# A Minibinder at the Surface of Phosphomevalonate Kinase

The binder covered a patch of bacterial phosphomevalonate kinase where the amino terminus lay beside two helices and their adjoining loops. This surface mixed nonpolar side chains with acidic and basic ones. All structures and outcomes described here were computed, so every statement about binding rests on calculated interface scores rather than experiment.

Target sequence: MVDKLIIFSGKQYSGKDTAAKIMLEALPDFKRCAMGDIIKLTYGEQKGLTYEEIEKNKPLYRQDLINLGNWGRAQDEDYWLKKIIEQDGNIMVTDVRVPHEYEVFKNAGAISIRVEASRETRMQRGTLIGETDITETGLDNINDWDYIIENNSDYETLKEKVNEIIKKIKED

Starting minibinder, 77 residues: SRRERDKSAFIDAFQELNKYYKKDPEKFLELALRYKEESKNPELRAFYQKIYNMAKAGASQSELRRAFKDFFRRFFR

Backbone model:
């Protein structure tokens, strides 16, 4: 089962992935785990395949991965979320997008980090697509983030803010 | 399978008990006994009783989380 769990969330071009990368580089005992990655890892264990072989040959395994994903959700809607929680060590999930995922990980003791940037700032960084989609709006009403990073400035400012959070996580 | 159902319930217990430990200690104790009563496996029943006893004796949340992790590693792996 997970020891420490960190979850990251943020809208398109908020800098969420950059913030998560900075933190992972400073916390070498953490492993990143995306939601899609847990299905691939489970499939690899069943078939005797490495994660790398599956990624290298993605079209060959695509339908099997879809079928496994659907099978798991049919057993329990939280099947894959629980598979993440049952992993050993320190885990960082970087693609939490909907309230149910947030609630499950929060109840598992996750430290929750939201990366925010103004719409104006995000538009300067890239093209905003599907702004009304649940994958963009799903966490807008969450009000109990452990940390909120405002990322409307440069990389060095972001790095300083991430380092301050790392210090607080290490003090706990 | 029974093993898979027991593992799923164990992770439910981990989340639910972690949710209530600080917020509602009385609810925590009630839930620990409920998970015990719902378990047919003697080792799982003994584990949930241990969680109840540790909480009643004032064990920290970190100590309780460690007990969950150690039991999972031994029993489900």
């Amino acid at each position: 089962m997970v020891d420490k769990l960190i979850i990251f969330s943020g809208k398109q071009y908020s800098g969420k992935d950059t913030a998560a990368k900075i933190m992972l580089e400073a916390l070498p005992d953490f492993k990143r785990c995306a939601m899609g990655d847990i299905i691939k890892l489970t499939y690899g264990e069943q078939k005797g395949l490495t994660y790398e072989e599956i990624e290298k040959n993605k079209p060959l395994y695509r339908q099997d991965l879809i079928n496994l994903g659907n099978w798991g959700r049919a057993q329990d809607e939280d099947y894959w979320l629980k598979k993440i929680i049952e992993q050993d060590g320190n885990i960082m999930v970087t693609d939490v997008r909907v309230p149910h995922e947030y609630e499950v990980f929060k109840n598992a003791g996750a430290i929750s980090i939201r990366v925010e940037a103004s719409r104006e700032t995000r538009m300067q960084r890239g093209t905003l697509i599907g702004e009304t989609d649940i994958t963009e709006t799903g966490l807008d009403n969450i009000n109990d983030w452990d940390y909120i990073i405002e990322n409307n400035s440069d990389y060095e400012t972001l790095k300083e803010k991430v380092n301050e959070i790392i210090k607080k996580i290490k003090e706990d | 399978s029974r093993r898979e159902r027991d593992k799923s319930a164990f992770i439910d217990a981990f989340q639910e008990l972690n949710k209530y430990y600080k917020k509602d200690p009385e609810k925590f104790l009630e839930l620990a006994l409920r998970y015990k009563e719902e378990s047919k496996n003697p080792e799982l029943r003994a584990f949930y009783q241990k969680i109840y006893n540790m909480a009643k004796a004032g064990a920290s949340q970190s100590e309780l989380r460690r007990a969950f992790k150690d039991f999972f590693r031994r029993f489900f792996r």

At the start, binder helix 1 laid F10, I11 and F14 across target M1, K82, I85 and A108, while its K7 and D12 formed salt bridges with target E86 and K82, respectively. From binder helix 4, R65 hydrogen-bonded to the target backbone, and K69 and F72 rested against target M1. Each trial introduced mutations into the incumbent, the best design up to that point.

## The start of helix 1 and the target's amino terminus

Trial 1 changed K to R at position 7, S to V at position 8 and R to I at position 73, and the variant was predicted to bind more weakly. Binder R7 kept the salt bridge to target E86. V8, lacking a hydroxyl, traded hydrogen bonds with target D76 and K82 for simple contact with D76, and I73 lost the salt bridge to target D88. These polar losses may have accounted for the decline.

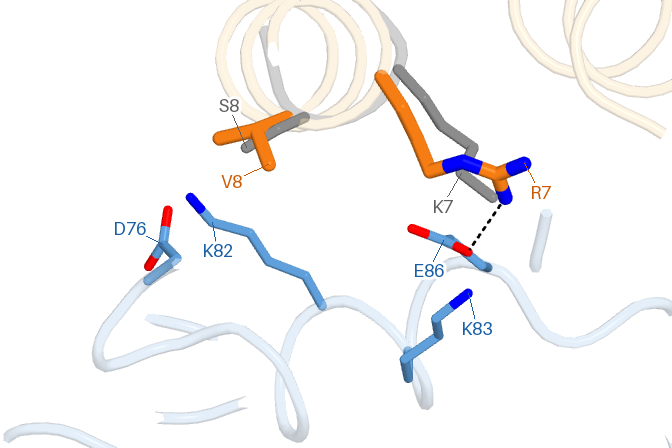
Binder K to R at position 7 and S to V at position 8 near target D76, K82, K83 and E86, with old side chains gray, new ones orange and target residues blue. Here and below, any dashes link polar atoms that lie close in one sampled model; the discussion ignores those that don't recur across predictions.

In trial 2, F to V at position 10 and F to L at position 72 gave a design far inferior by the score. Both rings had lain against target M1, and binder F72 had also reached target E86. The variant could not be placed reliably, so poorer coverage of the methionine was only a possible explanation.

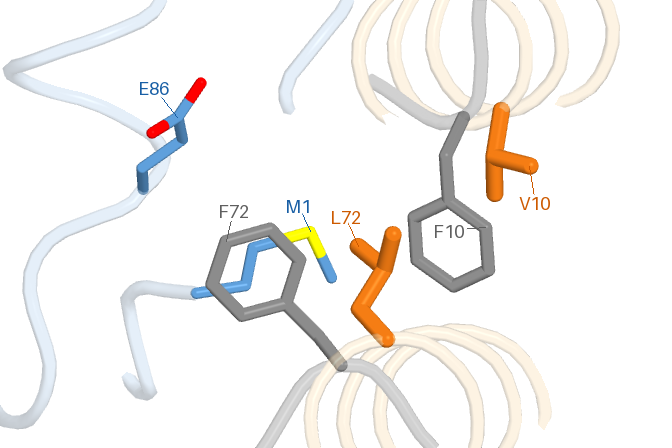
Binder F to L at position 72 and F to V at position 10, beside target M1 and E86.

Trial 3 combined S to R at position 8 with K to F at position 19 and was inferior by the score. Binder R8 leaned on target Y79 and K82 without the serine's hydrogen bonds, while F19 touched target N107 as the lysine had. The salt bridge from binder K7 to target E86 also disappeared, and a new one from binder E4 to target K83 apparently did not compensate.

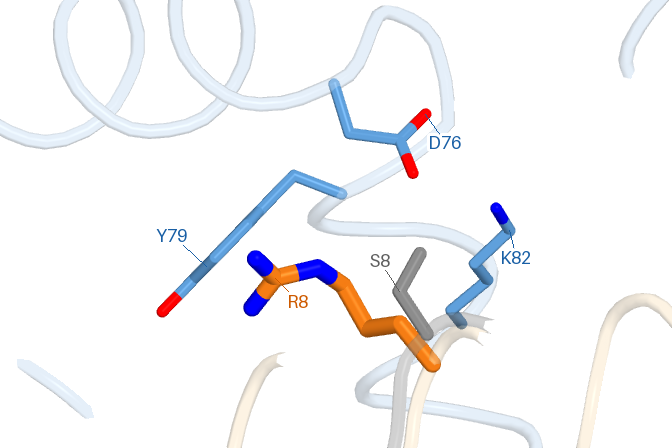
Binder S to R at position 8, with target D76, Y79 and K82.

Trial 4 made S to Y at position 8, F to Q at position 10 and F to L at position 14; the result was predicted to bind far more weakly. No dependable complex emerged. The mutations removed a hydrogen-bonding serine and the rings that had covered target M1, I85 and A108, and any of these losses could have mattered.

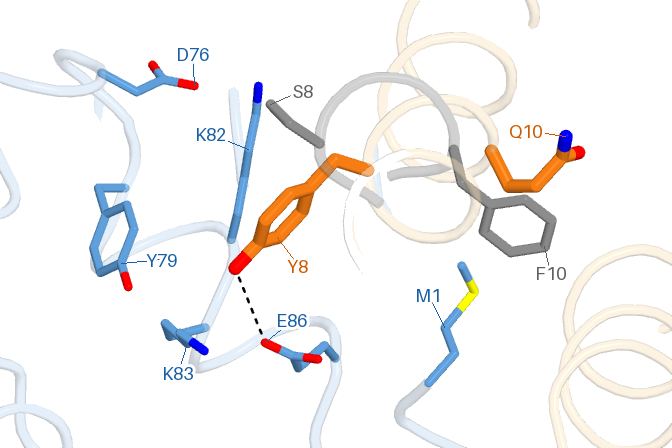
Binder S to Y at position 8 and F to Q at position 10, near target M1, D76, K82 and E86.

With K to E at position 7, K to N at position 19 and F to L at position 68, trial 5 was far inferior by the score. Its position on the target was uncertain. Glutamate may have repelled target E86, the former partner of binder K7, but the other mutations also altered side chains that had met target N107 and grazed target M1.

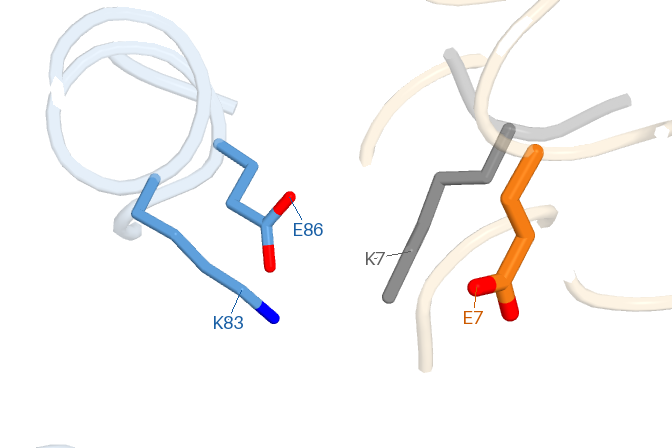
Binder K to E at position 7 near target K83 and E86, with the variant laid onto the earlier design's pose.

Trial 6, F to Y at position 14 and F to T at position 72, was predicted to bind much more weakly. Binder Y14 still touched target M1 and A108 but no longer I85. The short T72 lost target E86 and only brushed M1. Both changes thinned the packing, a plausible cause of the decline, and the starting design remained the incumbent.

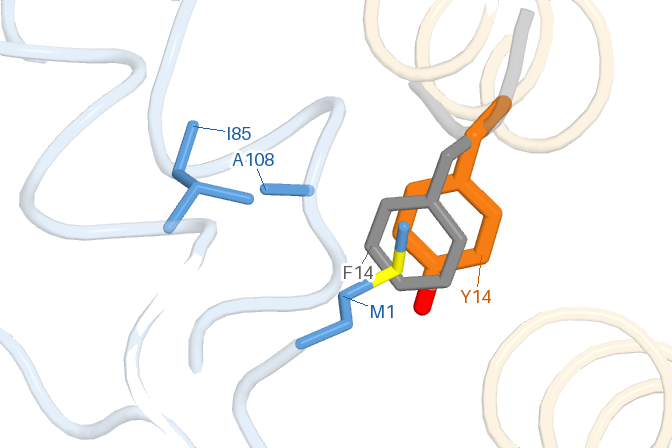
Binder F to Y at position 14, with target M1, I85 and A108.

Trial 7, E to D at position 16 and F to Y at position 72, was predicted to bind more tightly. Binder Y72 preserved the ring's contacts with target M1 and E86 and added a hydrogen bond to E86, whose carboxylate suited a hydroxyl donor. Position 16 had no lasting contact before or after, so tyrosine was the likelier contributor, although it was not tested alone. Both mutations were carried forward.

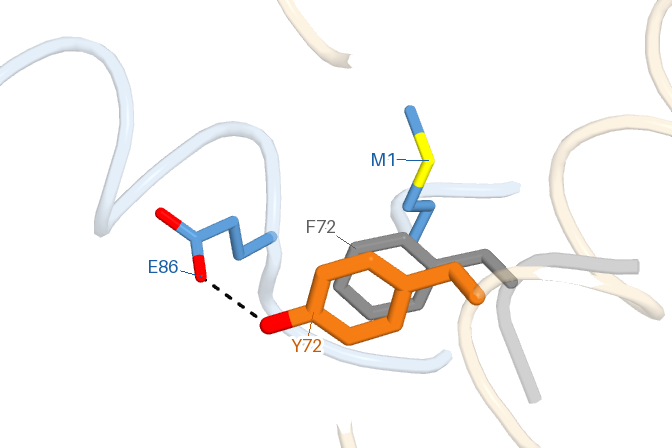
Binder F to Y at position 72, with target M1 and E86.

## Helix 1 between target K82 and N107

Trial 8 introduced K to R at position 19, L to K at position 33 and S to K at position 62, and was about level with the incumbent by the score. Binder R19 lay against target N107 just as lysine had, and the other two positions stayed clear of the target. None of the mutations was retained.

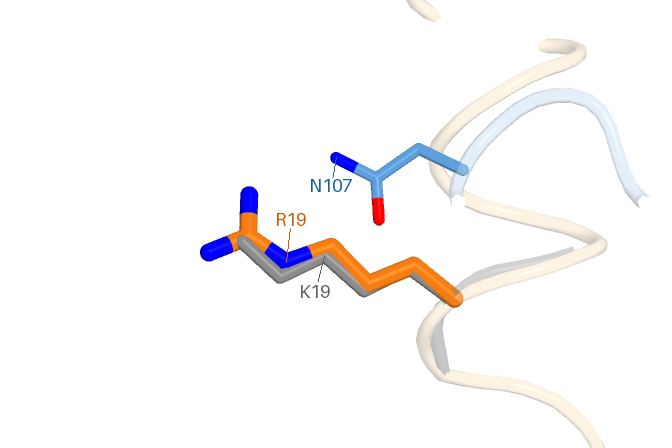
Binder K to R at position 19, beside target N107.

In trial 9, D to A at position 12, Q to E at position 15 and L to I at position 31 left the design far inferior by the score. No trustworthy pose was found. Alanine could not keep the salt bridge from binder D12 to target K82, and E15 put a charge where neutral glutamine had touched target N107. Either might have been costly, whereas binder L31, in helix 2, had made no steady contact.

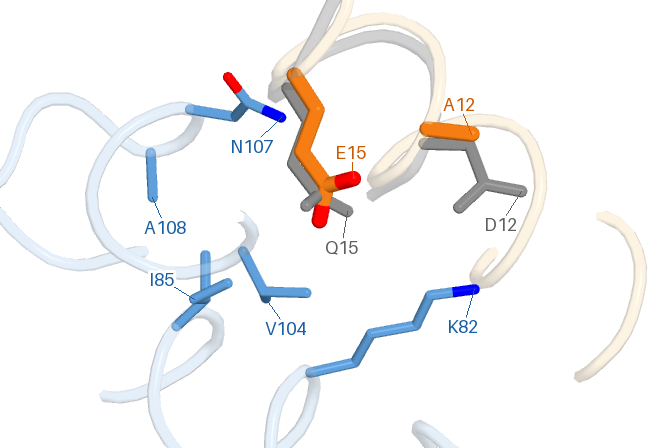
Binder Q to E at position 15 and D to A at position 12, near target K82, I85, N107 and A108.

Trial 10 changed Q to V at position 15, K to R at position 19 and K to S at position 22, and the variant was predicted to bind far more tightly. The binder shifted, and positions 15 and 19 both left target N107. V15 settled against target K82, whose long side chain offered nonpolar surface, and R19 formed a salt bridge with target D78. Loop position 22 remained out of contact.

Elsewhere, binder N18 and R65 gained contacts around target N107, while binder K7 left target K83 and E86. Since R19 had brought no evident gain in trial 8, its new pairing probably depended on the accompanying mutations and the shift. All three mutations entered the incumbent.

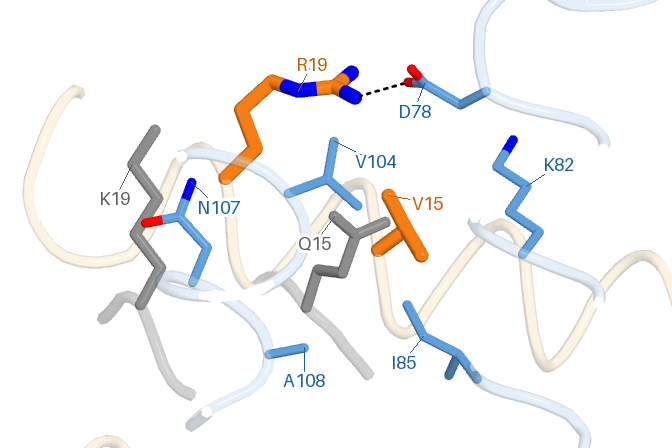
Binder Q to V at position 15 and K to R at position 19, near target D78, K82, I85 and N107.

Trial 11 made I to R at position 11, V to E at position 15 and Y to W at position 72, and proved far inferior by the score. In the incumbent, I11 had nestled among target M1, K82 and E86, V15 had met K82, and Y72 had touched only M1. The variant lacked a reliable pose, perhaps because charges had replaced nonpolar packing residues or because tryptophan was too bulky.

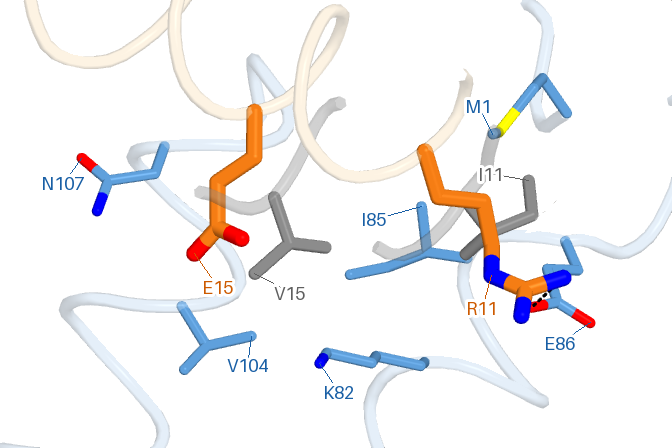
Binder I to R at position 11 and V to E at position 15, near target M1, K82, I85 and E86.

After D to E at position 12, Y to F at position 72 and R to K at position 73, the design in trial 12 was predicted to bind much more weakly. Binder E12 kept the salt bridge to target K82, and F72 touched target M1 and E86. However, K73 lost arginine's salt bridge to target D3, and binder V15 came away from K82. Preserving charge and aromatic character was insufficient, which suggested that exact side-chain reach and shape mattered.

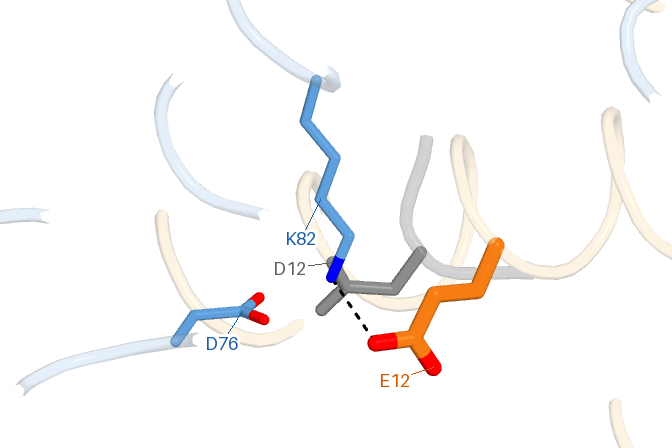
Binder D to E at position 12, with target D76 and K82.

## Helices 1 and 4 from target A108 to M1

Trial 13 paired N to H at position 18 with R to E at position 65 and was far inferior by the score. Binder H18 extended its contact from target N107 to A108 and G109 and hydrogen-bonded to the N107 backbone. E65 lost all of arginine's contacts with that same stretch, as expected of a side chain unable to donate a hydrogen bond to a backbone carbonyl. Binder R19 also parted from target D78, and the losses apparently outweighed histidine's gains.

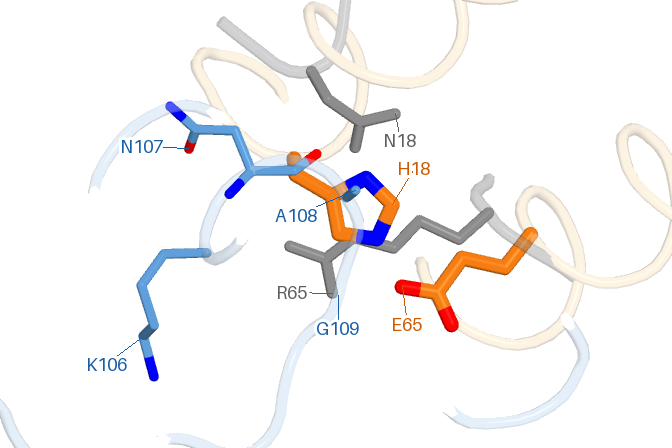
Binder N to H at position 18 and R to E at position 65, with target K106, N107, A108 and G109.

In trial 14, D to R at position 12, V to F at position 15 and R to Y at position 66 yielded a design predicted to bind far more weakly. Charge reversal at binder position 12 removed the salt bridge to target K82, while position 66 stayed out of contact. In a shifted pose, F15 lay on target I85, N107 and A108 instead of K82, and binder F14 lost I85 and A108. The new ring may have displaced its neighbour.

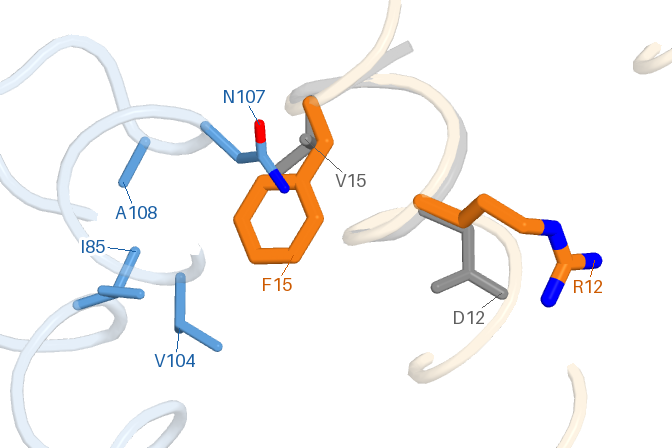
Binder V to F at position 15 and D to R at position 12 near target I85, V104, N107 and A108, with the old binder laid onto the new pose.

Trial 15, F to A at position 14 and R to V at position 65, was inferior by the score, and by a wide margin. Binder A14 retained target M1 but no longer reached I85 or A108, and V65 lost the target segment from N107 to G109. The pose moved, and the contacts of binder V15 and R19 disappeared too, suggesting that the larger side chains had helped position helix 1.

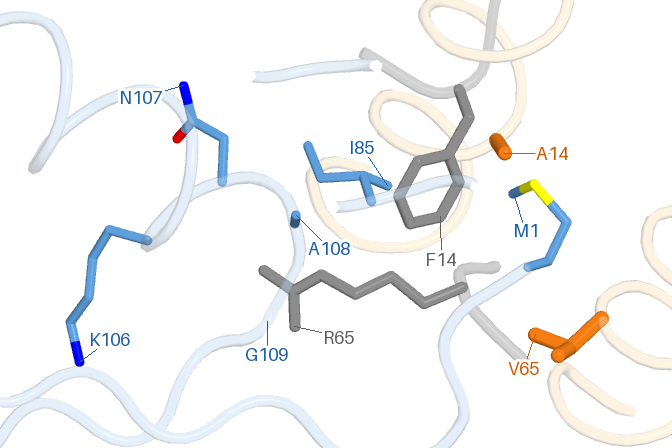
Binder F to A at position 14 and R to V at position 65, near target M1, I85, N107 and A108.

Trial 16 changed V to I at position 15 and R to G at position 77, and the variant was predicted to bind more weakly. The slightly larger I15 touched target I85 and N107 rather than K82. Glycine removed the terminal arginine's packing and salt bridge with target D88, although binder R73 took up a bridge to that residue. Either mutation could have been responsible.

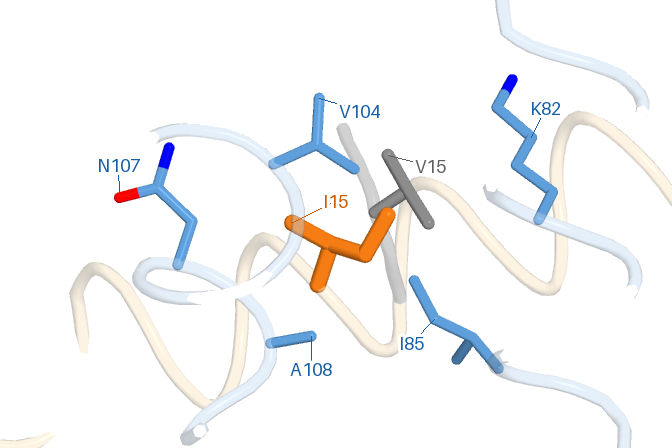
Binder V to I at position 15, near target K82, I85 and N107.

With F to Y at position 14, R to Q at position 66 and K to F at position 69, trial 17 was far inferior by the score. The complex could not be modelled with confidence. As in trial 6, a hydroxyl at binder position 14 may have suited the nonpolar target M1, I85 and A108 poorly. Phenylalanine also lacked the amine with which binder K69 could hydrogen-bond to the backbone of target D3.

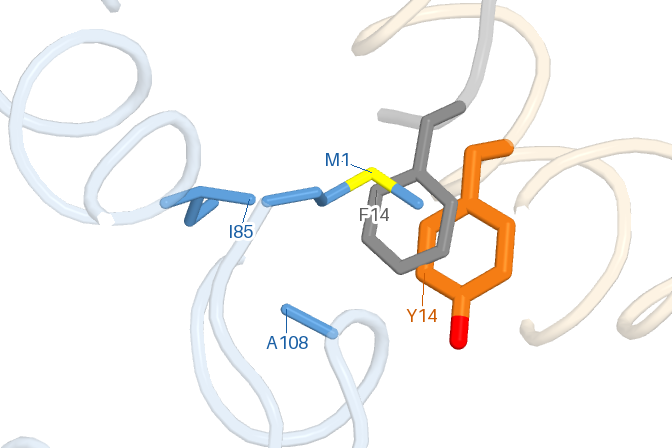
Binder F to Y at position 14, beside target M1, I85 and A108.

Trial 18 combined F to M at position 10 with R to Y at position 66 and was predicted to bind much more weakly. Binder F10 had only skimmed target M1, and neither new residue held a contact, so the mutated sites did not explain so large a decline. The effect may have been indirect, since binder V15 left target K82, R19 left target D78, and R65 lost its hydrogen bond to target N107.

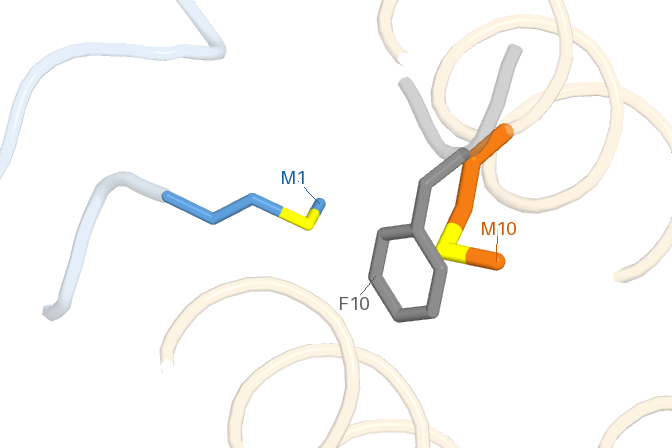
Binder F to M at position 10, beside target M1.

## The interface as a whole

The best design was that of trial 10, predicted to bind far more tightly than the start and modelled with a confident interface. It carried D16 and Y72 from trial 7, together with V15, R19 and S22.

Final sequence: SRRERDKSAFIDAFVDLNRYYSKDPEKFLELALRYKEESKNPELRAFYQKIYNMAKAGASQSELRRAFKDFYRRFFR

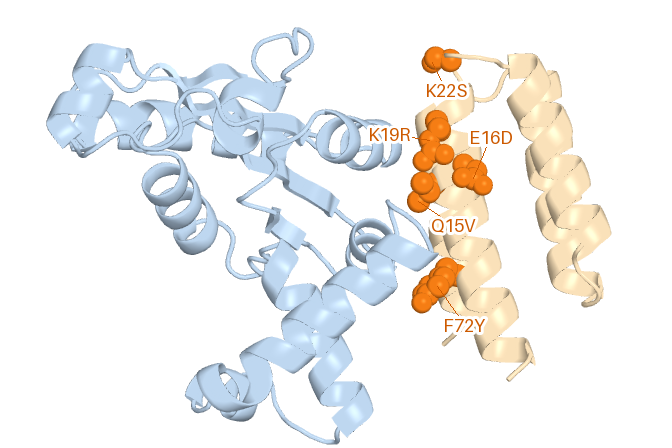
The whole final complex, with the target pale blue, the binder pale orange and side chains that differ from the start as orange spheres.

The predictions favored a nonpolar centre on binder helix 1: I11 against target M1, K82 and E86, a phenylalanine at position 14 across target M1, I85 and A108, and a compact valine at position 15 on target K82. They also favored aromatic residues near target M1, with tyrosine at binder position 72 and phenylalanine at position 10.

Around this centre, they favored complementary charges, pairing binder D12 with target K82 and binder R19, R73 and R77 with target D78, D3 and D88, respectively. Long hydrogen-bond donors suited the target's backbone, with binder Q61 and R65 reaching target N107 and binder K69 reaching target D3, while binder N18 rested against N107.

Because mutations were tested in groups, these preferences remained inferences. The changes to avoid, as judged by predicted binding, were smaller or hydroxyl-bearing residues at binder position 14, charges at 11 or 15, extra bulk at 15, loss of the rings at 10 or 72, and replacement of D12, R65 or R73.